# Mutating a minibinder against ribosomal RNA large subunit methyltransferase H

The target is ribosomal RNA large subunit methyltransferase H from a Saprospiraceae bacterium. Its site combines helices and loops, with hydrophobic residues lying among charged and polar ones.

Target sequence: MKTRLIYQGKSGKNHFDKAEDMYLSRIKKYISFDIQQLQPLKLSNALSVEEIRKKEEEYFLKKLPTDSLIILLDEKGKSYNSSSFSKFLDKMTSFQSKKIIFVIGGAFGFSNSMKQRADHIVRLSDMTMAHHLARIVFLEQLYRAFTIIKGEPYHNA

Starting binder, 67 residues: SEEEELARYYAEARERLRRIERLGERADEAEGEELERTLDQLFRALQAYTDNPDAYLDEHGEIPFEQ

Computed backbone of the complex, before any changes:
């Protein structure tokens, strides 16, 4: 089973390079996992929000592995605590063979078409947060979920 | 009031996120023992931030890491 986080972002200083490496190392002990950073689309300032969302959707869909289970990370998604998120992940990793792809959207969020294509929409936090914070919070939540699934102490790898 | 409690909750959450951000920046500039110590602090701060707050702070406002 292979899982991936996909997001758009520029290369360079992101506040969490070494912390992200730490979480990747810990998560990889439980599941095949990687992060795919996509270069931001160069889009005309004349585009509407809806046009931006649609072009981002097309860009993202071209990067998806065949036969993907798509989980959007979105403020309007379903909220979970750590226990319910671990049960959700256990179901997704145990009862199907699709690759599991988590997506953090761009600044304008996801198109309605993209939300309809997604298999699940998940809310990370009650807080609006910068993209780099959203990534590291997600990685912590993912790691915690796997420690719960495997019945292991949640504090170090 | 409910509005005041909510405002305080969000202010506290933002302060925790600011600390997380500062620790991340510090870790990216650190090496050796300082890096290990900073990453441990960041890991604990992220644990405390999650949507399960009763698992993260004791009655003294500290992260209750086991044993």
């Amino acid at each position: 089973m292979k899982t991936r986080l996909i997001y758009q972002g520029k290369s360079g200083k992101n506040h969490f390079d070494k912390a992200e490496d730490m979480y990747l190392s810990r998560i990889k002990k439980y599941i095949s996992f990687d992060i795919q950073q996509l270069q931001p689309l160069k889009l005309s300032n004349a585009l509407s929000v809806e046009e931006i969302r649609k072009k981002e959707e097309e860009y993202f869909l071209k990067k998806l592995p065949t036969d993907s289970l798509i989980i959007l990370l979105d403020e309007k998604g379903k909220s979970y605590n750590s226990s319910s998120f671990s049960k959700f992940l256990d179901k997704m990793t145990s009862f199907q063979s699709k690759k599991i792809i988590f997506v953090i959207g761009g600044a304008f969020g996801f198109s309605n078409s993209m939300k309809q294509r997604a298999d699940h929409i998940v809310r990370l936090s009650d807080m609006t947060m910068a993209h780099h914070l959203a990534r590291i919070v997600f990685l912590e939540q993912l790691y915690r979920a796997f420690t719960i699934i495997k019945g292991e102490p949640y504090h170090n790898a | 009031s409910e509005e005041e409690e909510l405002a305080r909750y969000y202010a506290e959450a933002r302060e925790r996120l600011r600390r997380i951000e500062r620790l991340g920046e510090r870790a990216d500039e650190a090496e050796g023992e300082e890096l290990e110590r900073t990453l441990d602090q960041l890991f604990r701060a992220l644990q405390a931030y999650t949507d399960n707050p009763d698992a993260y702070l004791d009655e003294h406002g500290e992260i209750p890491f086991e044993q």

All structures and binding outcomes here come from computation, not measurement. Each trial makes a mutation in the template, the best binder so far.

## 1. T50D

Q: What does T50D do in the binder's second helix?

A: The modelled interface deteriorates sharply. Threonine lies against target E140 and Q141 and hydrogen-bonds to R144, whereas the aspartate variant cannot be placed reliably. A negative charge beside E140 is a plausible cause.

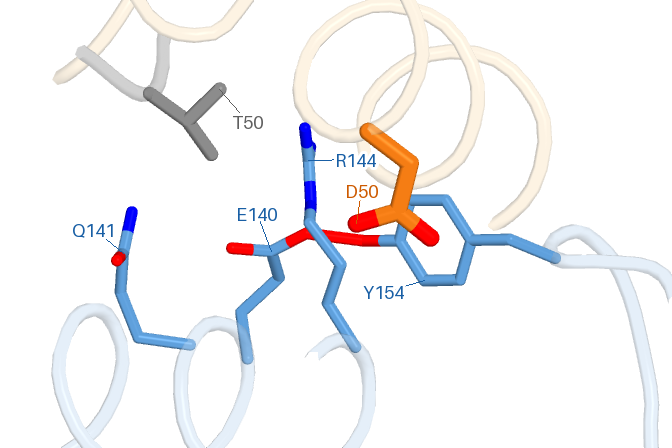
T50D laid onto the template's pose, with the old side chain gray, the new one orange, and target E140, Q141 and R144 blue. These views use one predicted model apiece and draw its polar contacts as dashes; the text counts only contacts that most of the models share.

## 2. E21Q

Q: How does E21Q, in the first helix, fare?

A: It ranks worse. Glutamine keeps glutamate's hydrogen bond to target H132 but loses contact with H15. The pose shifts, separating binder L17 from target L133 and binder Y49 from target M129, so the cost may lie partly in packing elsewhere.

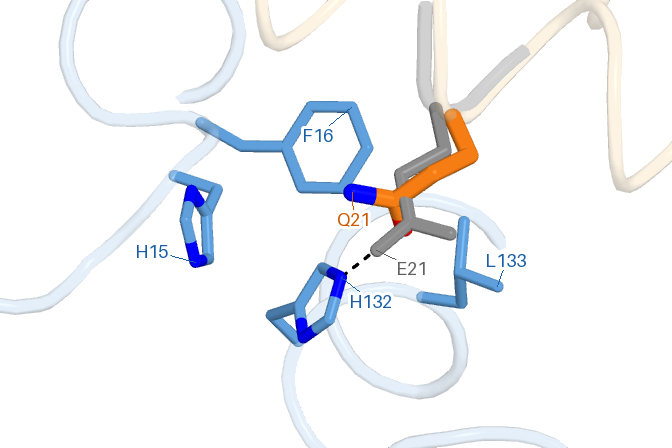
E21Q beside target H15, H132 and L133.

## 3. L46E

Q: What follows from L46E in the second helix?

A: It is predicted to weaken binding greatly. Leucine nestles among target Y23, I136, V137 and E140; with glutamate, no dependable pose emerges. This largely hydrophobic patch, which already has an acidic member, probably resists a buried negative charge.

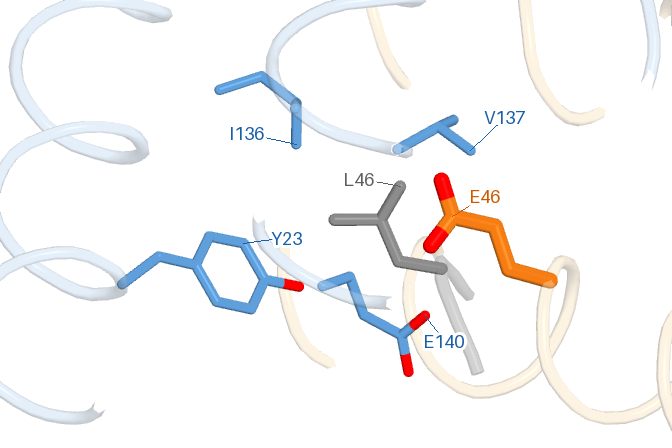
L46E with target Y23, I136, V137 and E140.

## 4. L46H

Q: How does L46H compare with the template?

A: It comes out far behind in the prediction. The binder adopts a different pose, with histidine hydrogen-bonding to target S125 and touching M127. Its polar ring seems poorly suited to the patch that leucine fills.

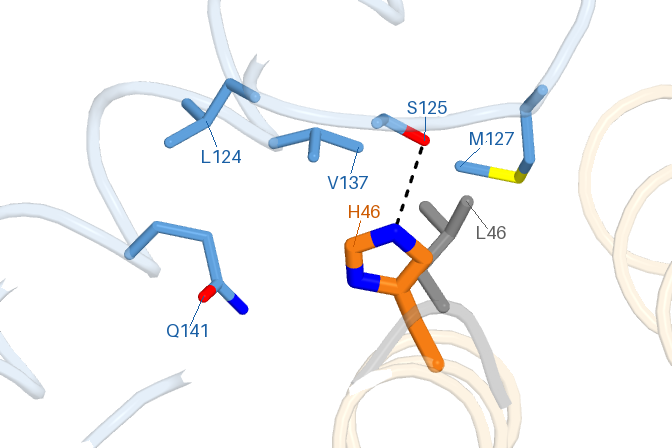
L46H near target S125 and M127, with the template laid onto the new pose.

## 5. G24E

Q: What happens with G24E in the first helix?

A: The design ranks far worse. Glycine only grazes target H15 and F16, and the glutamate variant has no trustworthy placement. There may be too little room for a long, charged side chain.

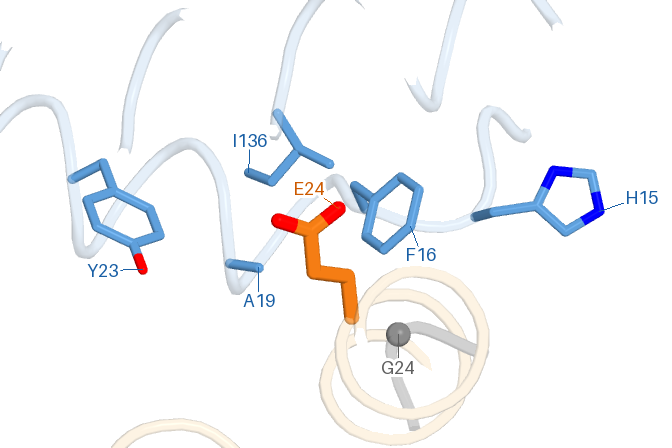
G24E laid onto the template's pose, near target H15, F16 and A19.

## 6. F43M

Q: What is the effect of F43M in the second helix?

A: The modelled interface improves, and the mutation joins the template. Methionine retains phenylalanine's contacts with target M22, Y23, R26 and Y154, while giving up Y143. A flexible hydrophobic chain may fit here more comfortably than a rigid ring.

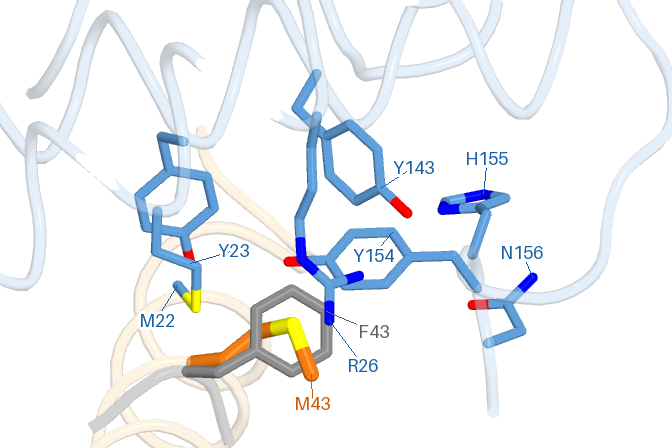
F43M among target M22, Y23, R26, Y143 and Y154.

## 7. E59K

Q: How does the charge reversal E59K, late in the second helix, fare?

A: It is expected to help and is carried forward. Neither side chain contacts the target consistently. Elsewhere, binder D54 gains hydrogen bonds to target S82, and binder T50 trades its hydrogen bond with target R144 for packing. The benefit appears indirect.

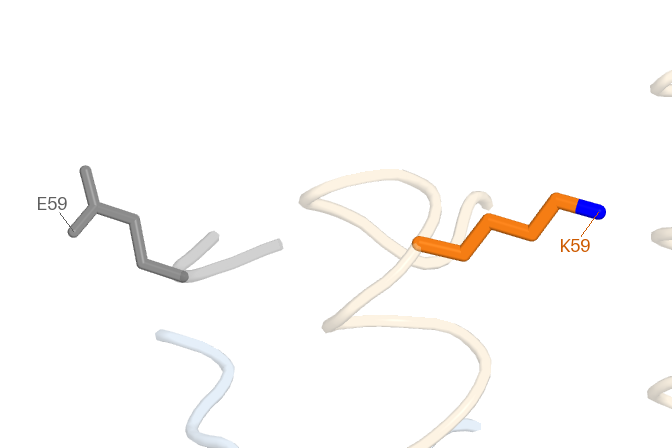
E59K with the template laid onto the new pose and no target residue near enough to draw.

## 8. Y49I

Q: What does Y49I do in the second helix?

A: It is expected to hurt badly. Tyrosine hydrogen-bonds to target S125 and rests against V137, but isoleucine makes no lasting contact, probably because it lacks the reach and the hydroxyl. Binder Y9 also loses its hydrogen bond to target D126, and gains around binder E25 and D28 do not compensate.

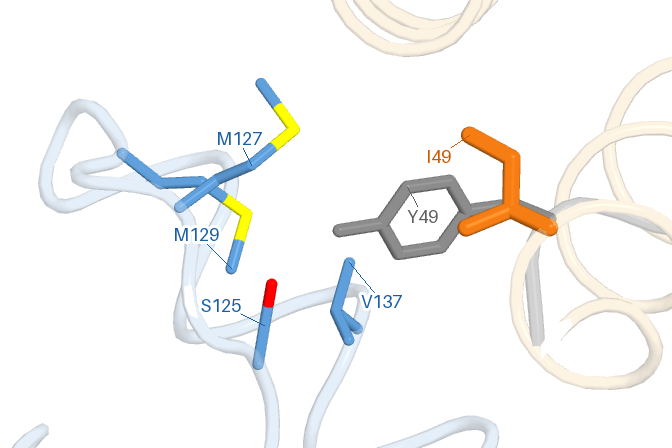
Y49I with target S125, M129 and V137.

## 9. I63V

Q: What comes of I63V in the binder's C-terminal loop?

A: It falls behind in the prediction. Valine still touches target D126 and adds S79, but the position's backbone hydrogen bond to target R123 disappears. Binder F65 also leaves target E75, suggesting a less favorably seated loop.

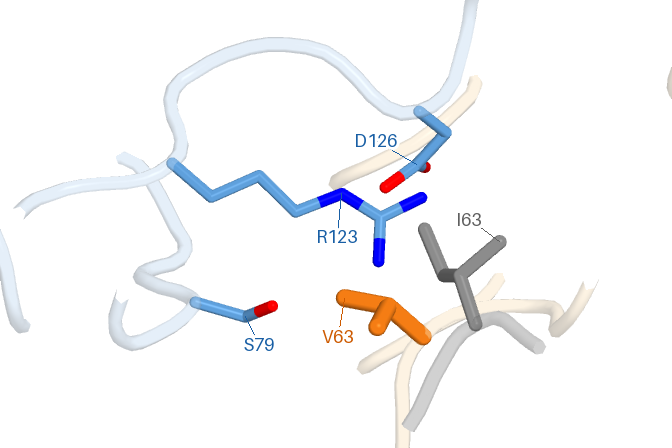
I63V beside target S79, R123 and D126.

## 10. P53R

Q: How does P53R, in the second helix, affect the design?

A: It is predicted to strengthen binding and enters the template. Proline scarcely reaches target D126. Arginine forms a salt bridge with it, lies against target L124 and hydrogen-bonds to the backbone of target Y80. These contacts probably explain the gain, though removing a helical proline may contribute.

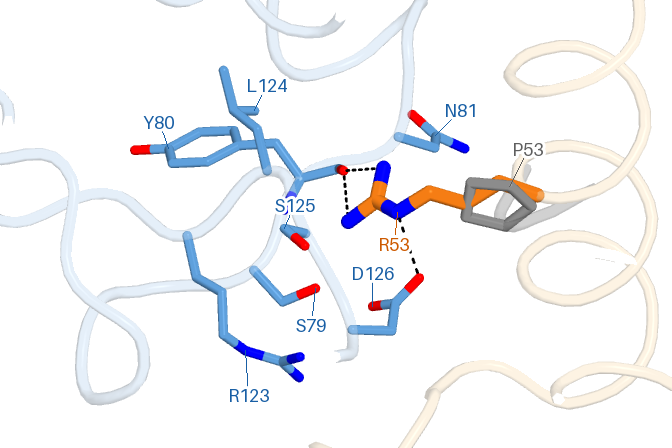
P53R with target Y80, L124 and D126.

## 11. D51R

Q: What does the charge reversal D51R do in the same helix?

A: The ranking is about the same, so the template stays. Aspartate's salt bridge to target R144 gives way to a glancing contact with target A157, and binder Q47 loses its backbone hydrogen bond to R144. The contacts do not explain why this costs so little.

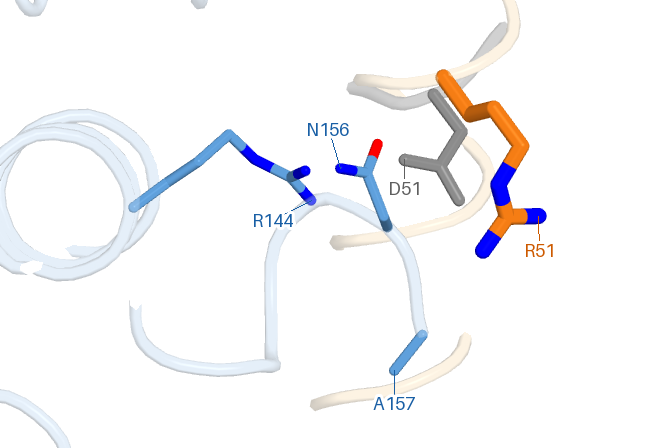
D51R near target R144 and A157.

## 12. L42Y

Q: How does L42Y, in the second helix, fare?

A: It comes out about level in the prediction and is not kept. Tyrosine, like leucine, touches target A19, but exchanges target F16 for H15. New hydrogen bonds from binder G24 and D28 to H15 may offset binder I20 and E21 losing target F16 and H132, respectively.

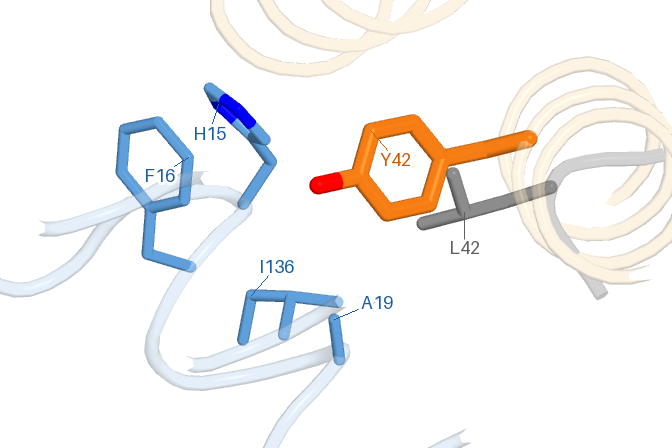
L42Y beside target H15, F16 and A19.

## 13. L46Y

Q: What happens with L46Y in the second helix?

A: It ranks about equally, and leucine stays. Tyrosine preserves leucine's contacts and adds target L133, although binder I20 and E21 again lose target F16 and H132. Unlike glutamate or histidine, it presumably supplies enough hydrophobic surface for this patch.

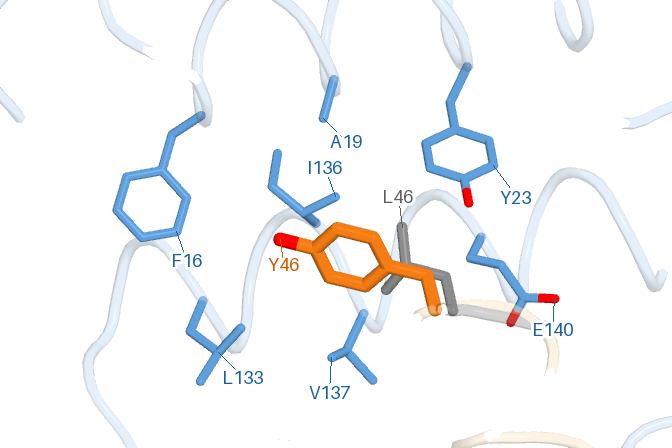
L46Y among target Y23, L133, I136, V137 and E140.

## 14. T50W

Q: What is the effect of T50W, a helical turn further along?

A: Predicted binding is essentially unchanged, and threonine remains. In this template it hydrogen-bonds to target E140 and touches R144. Tryptophan instead spreads over target L124, V137, E140 and Q141, hydrogen-bonding to the V137 backbone. Tolerance of such bulk supports charge as the problem with T50D.

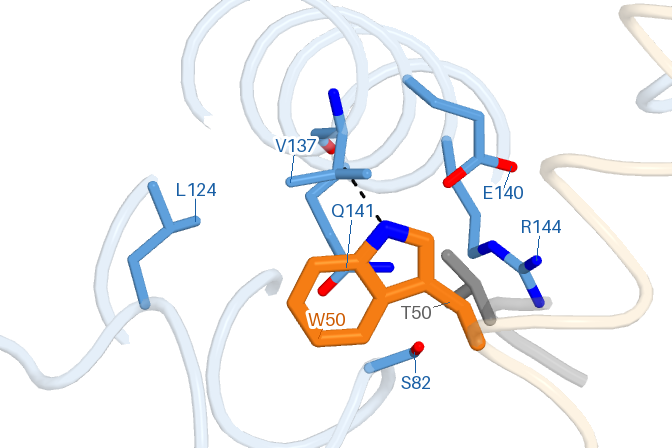
T50W with target L124, V137, E140 and Q141.

## 15. I63T

Q: How does I63T fare in the C-terminal loop?

A: It roughly ties in the prediction and is not adopted. Threonine keeps the backbone hydrogen bond to target R123 and replaces packing against target D126 with hydrogen bonds to both. Set beside I63V, this suggests that the backbone bond matters more than hydrophobicity.

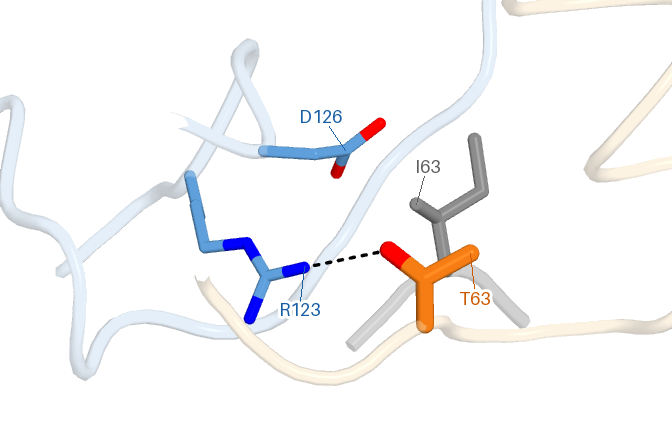
I63T beside target R123 and D126.

## 16. D28S

Q: What does D28S do near the end of the first helix?

A: It is expected to make little difference, so aspartate stays. Aspartate hydrogen-bonds to the backbone of target D17 and K18 but sits near D17's negative charge. Serine simply touches target H15. Lost bonds and relieved repulsion may cancel.

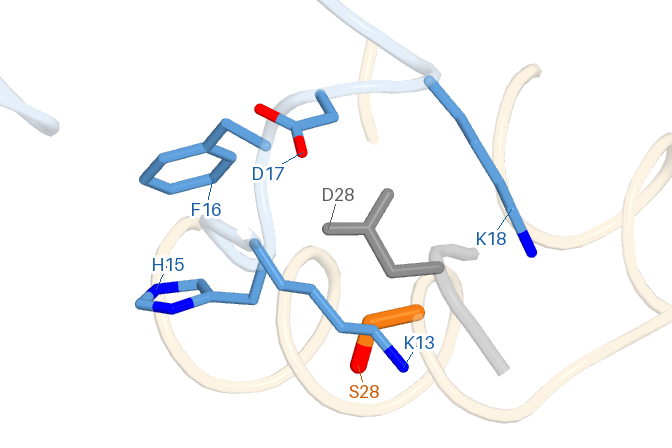
D28S near target H15, D17 and K18.

## 17. D28F

Q: How does D28F compare with the template?

A: It ranks much the same and is not retained. In place of aspartate's contacts, phenylalanine leans on target K13 and H15, while its backbone hydrogen-bonds to target K18. This position appears to accept quite different chemistries.

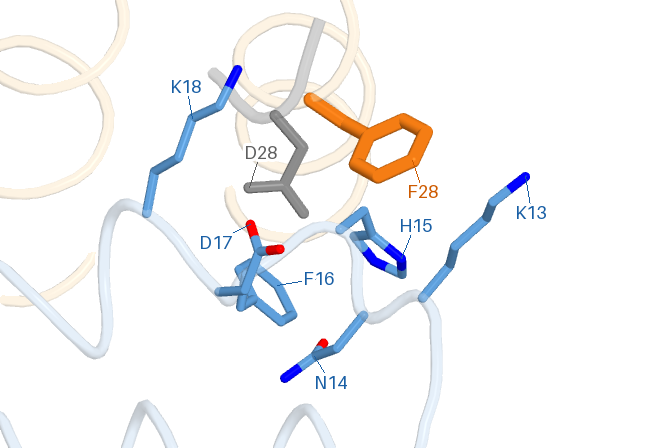
D28F with target K13, H15 and K18.

## The resulting design

The best design carries F43M, P53R and E59K, and ranks far better than the start, with a confidently predicted interface.

Final sequence: SEEEELARYYAEARERLRRIERLGERADEAEGEELERTLDQLMRALQAYTDNRDAYLDKHGEIPFEQ

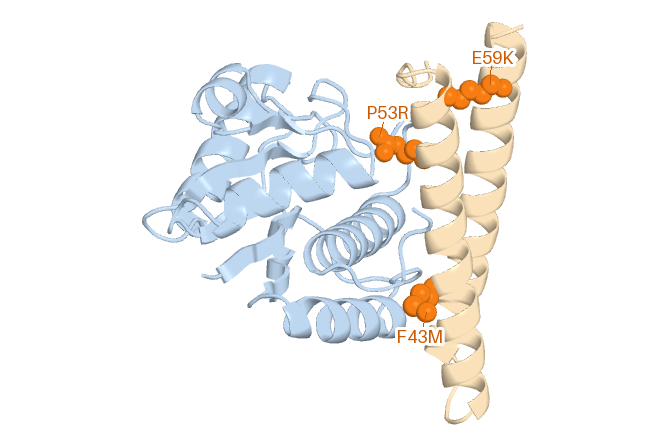
The final complex, with the target pale blue, the binder pale orange, and the F43M, P53R and E59K side chains as orange spheres.

## What this target wants

The predictions favor a hydrophobic face on the binder's second helix: methionine at 43 against target M22 and Y23, and leucine or tyrosine at 46 against target Y23, I136 and V137. They also favor tyrosine at 49 near target V137, arginine at 53 paired with target D126, and isoleucine or threonine at 63, holding a backbone hydrogen bond to target R123. Lysine at 59 is preferred to glutamate, apparently indirectly.

Binder positions 28, 42 and 51 tolerate the replacements tried, and 50 accepts threonine or tryptophan. In the binder, the predictions argue against acidic side chains at 24, 46 and 50, histidine at 46 and isoleucine at 49, and less strongly against glutamine at 21 and valine at 63.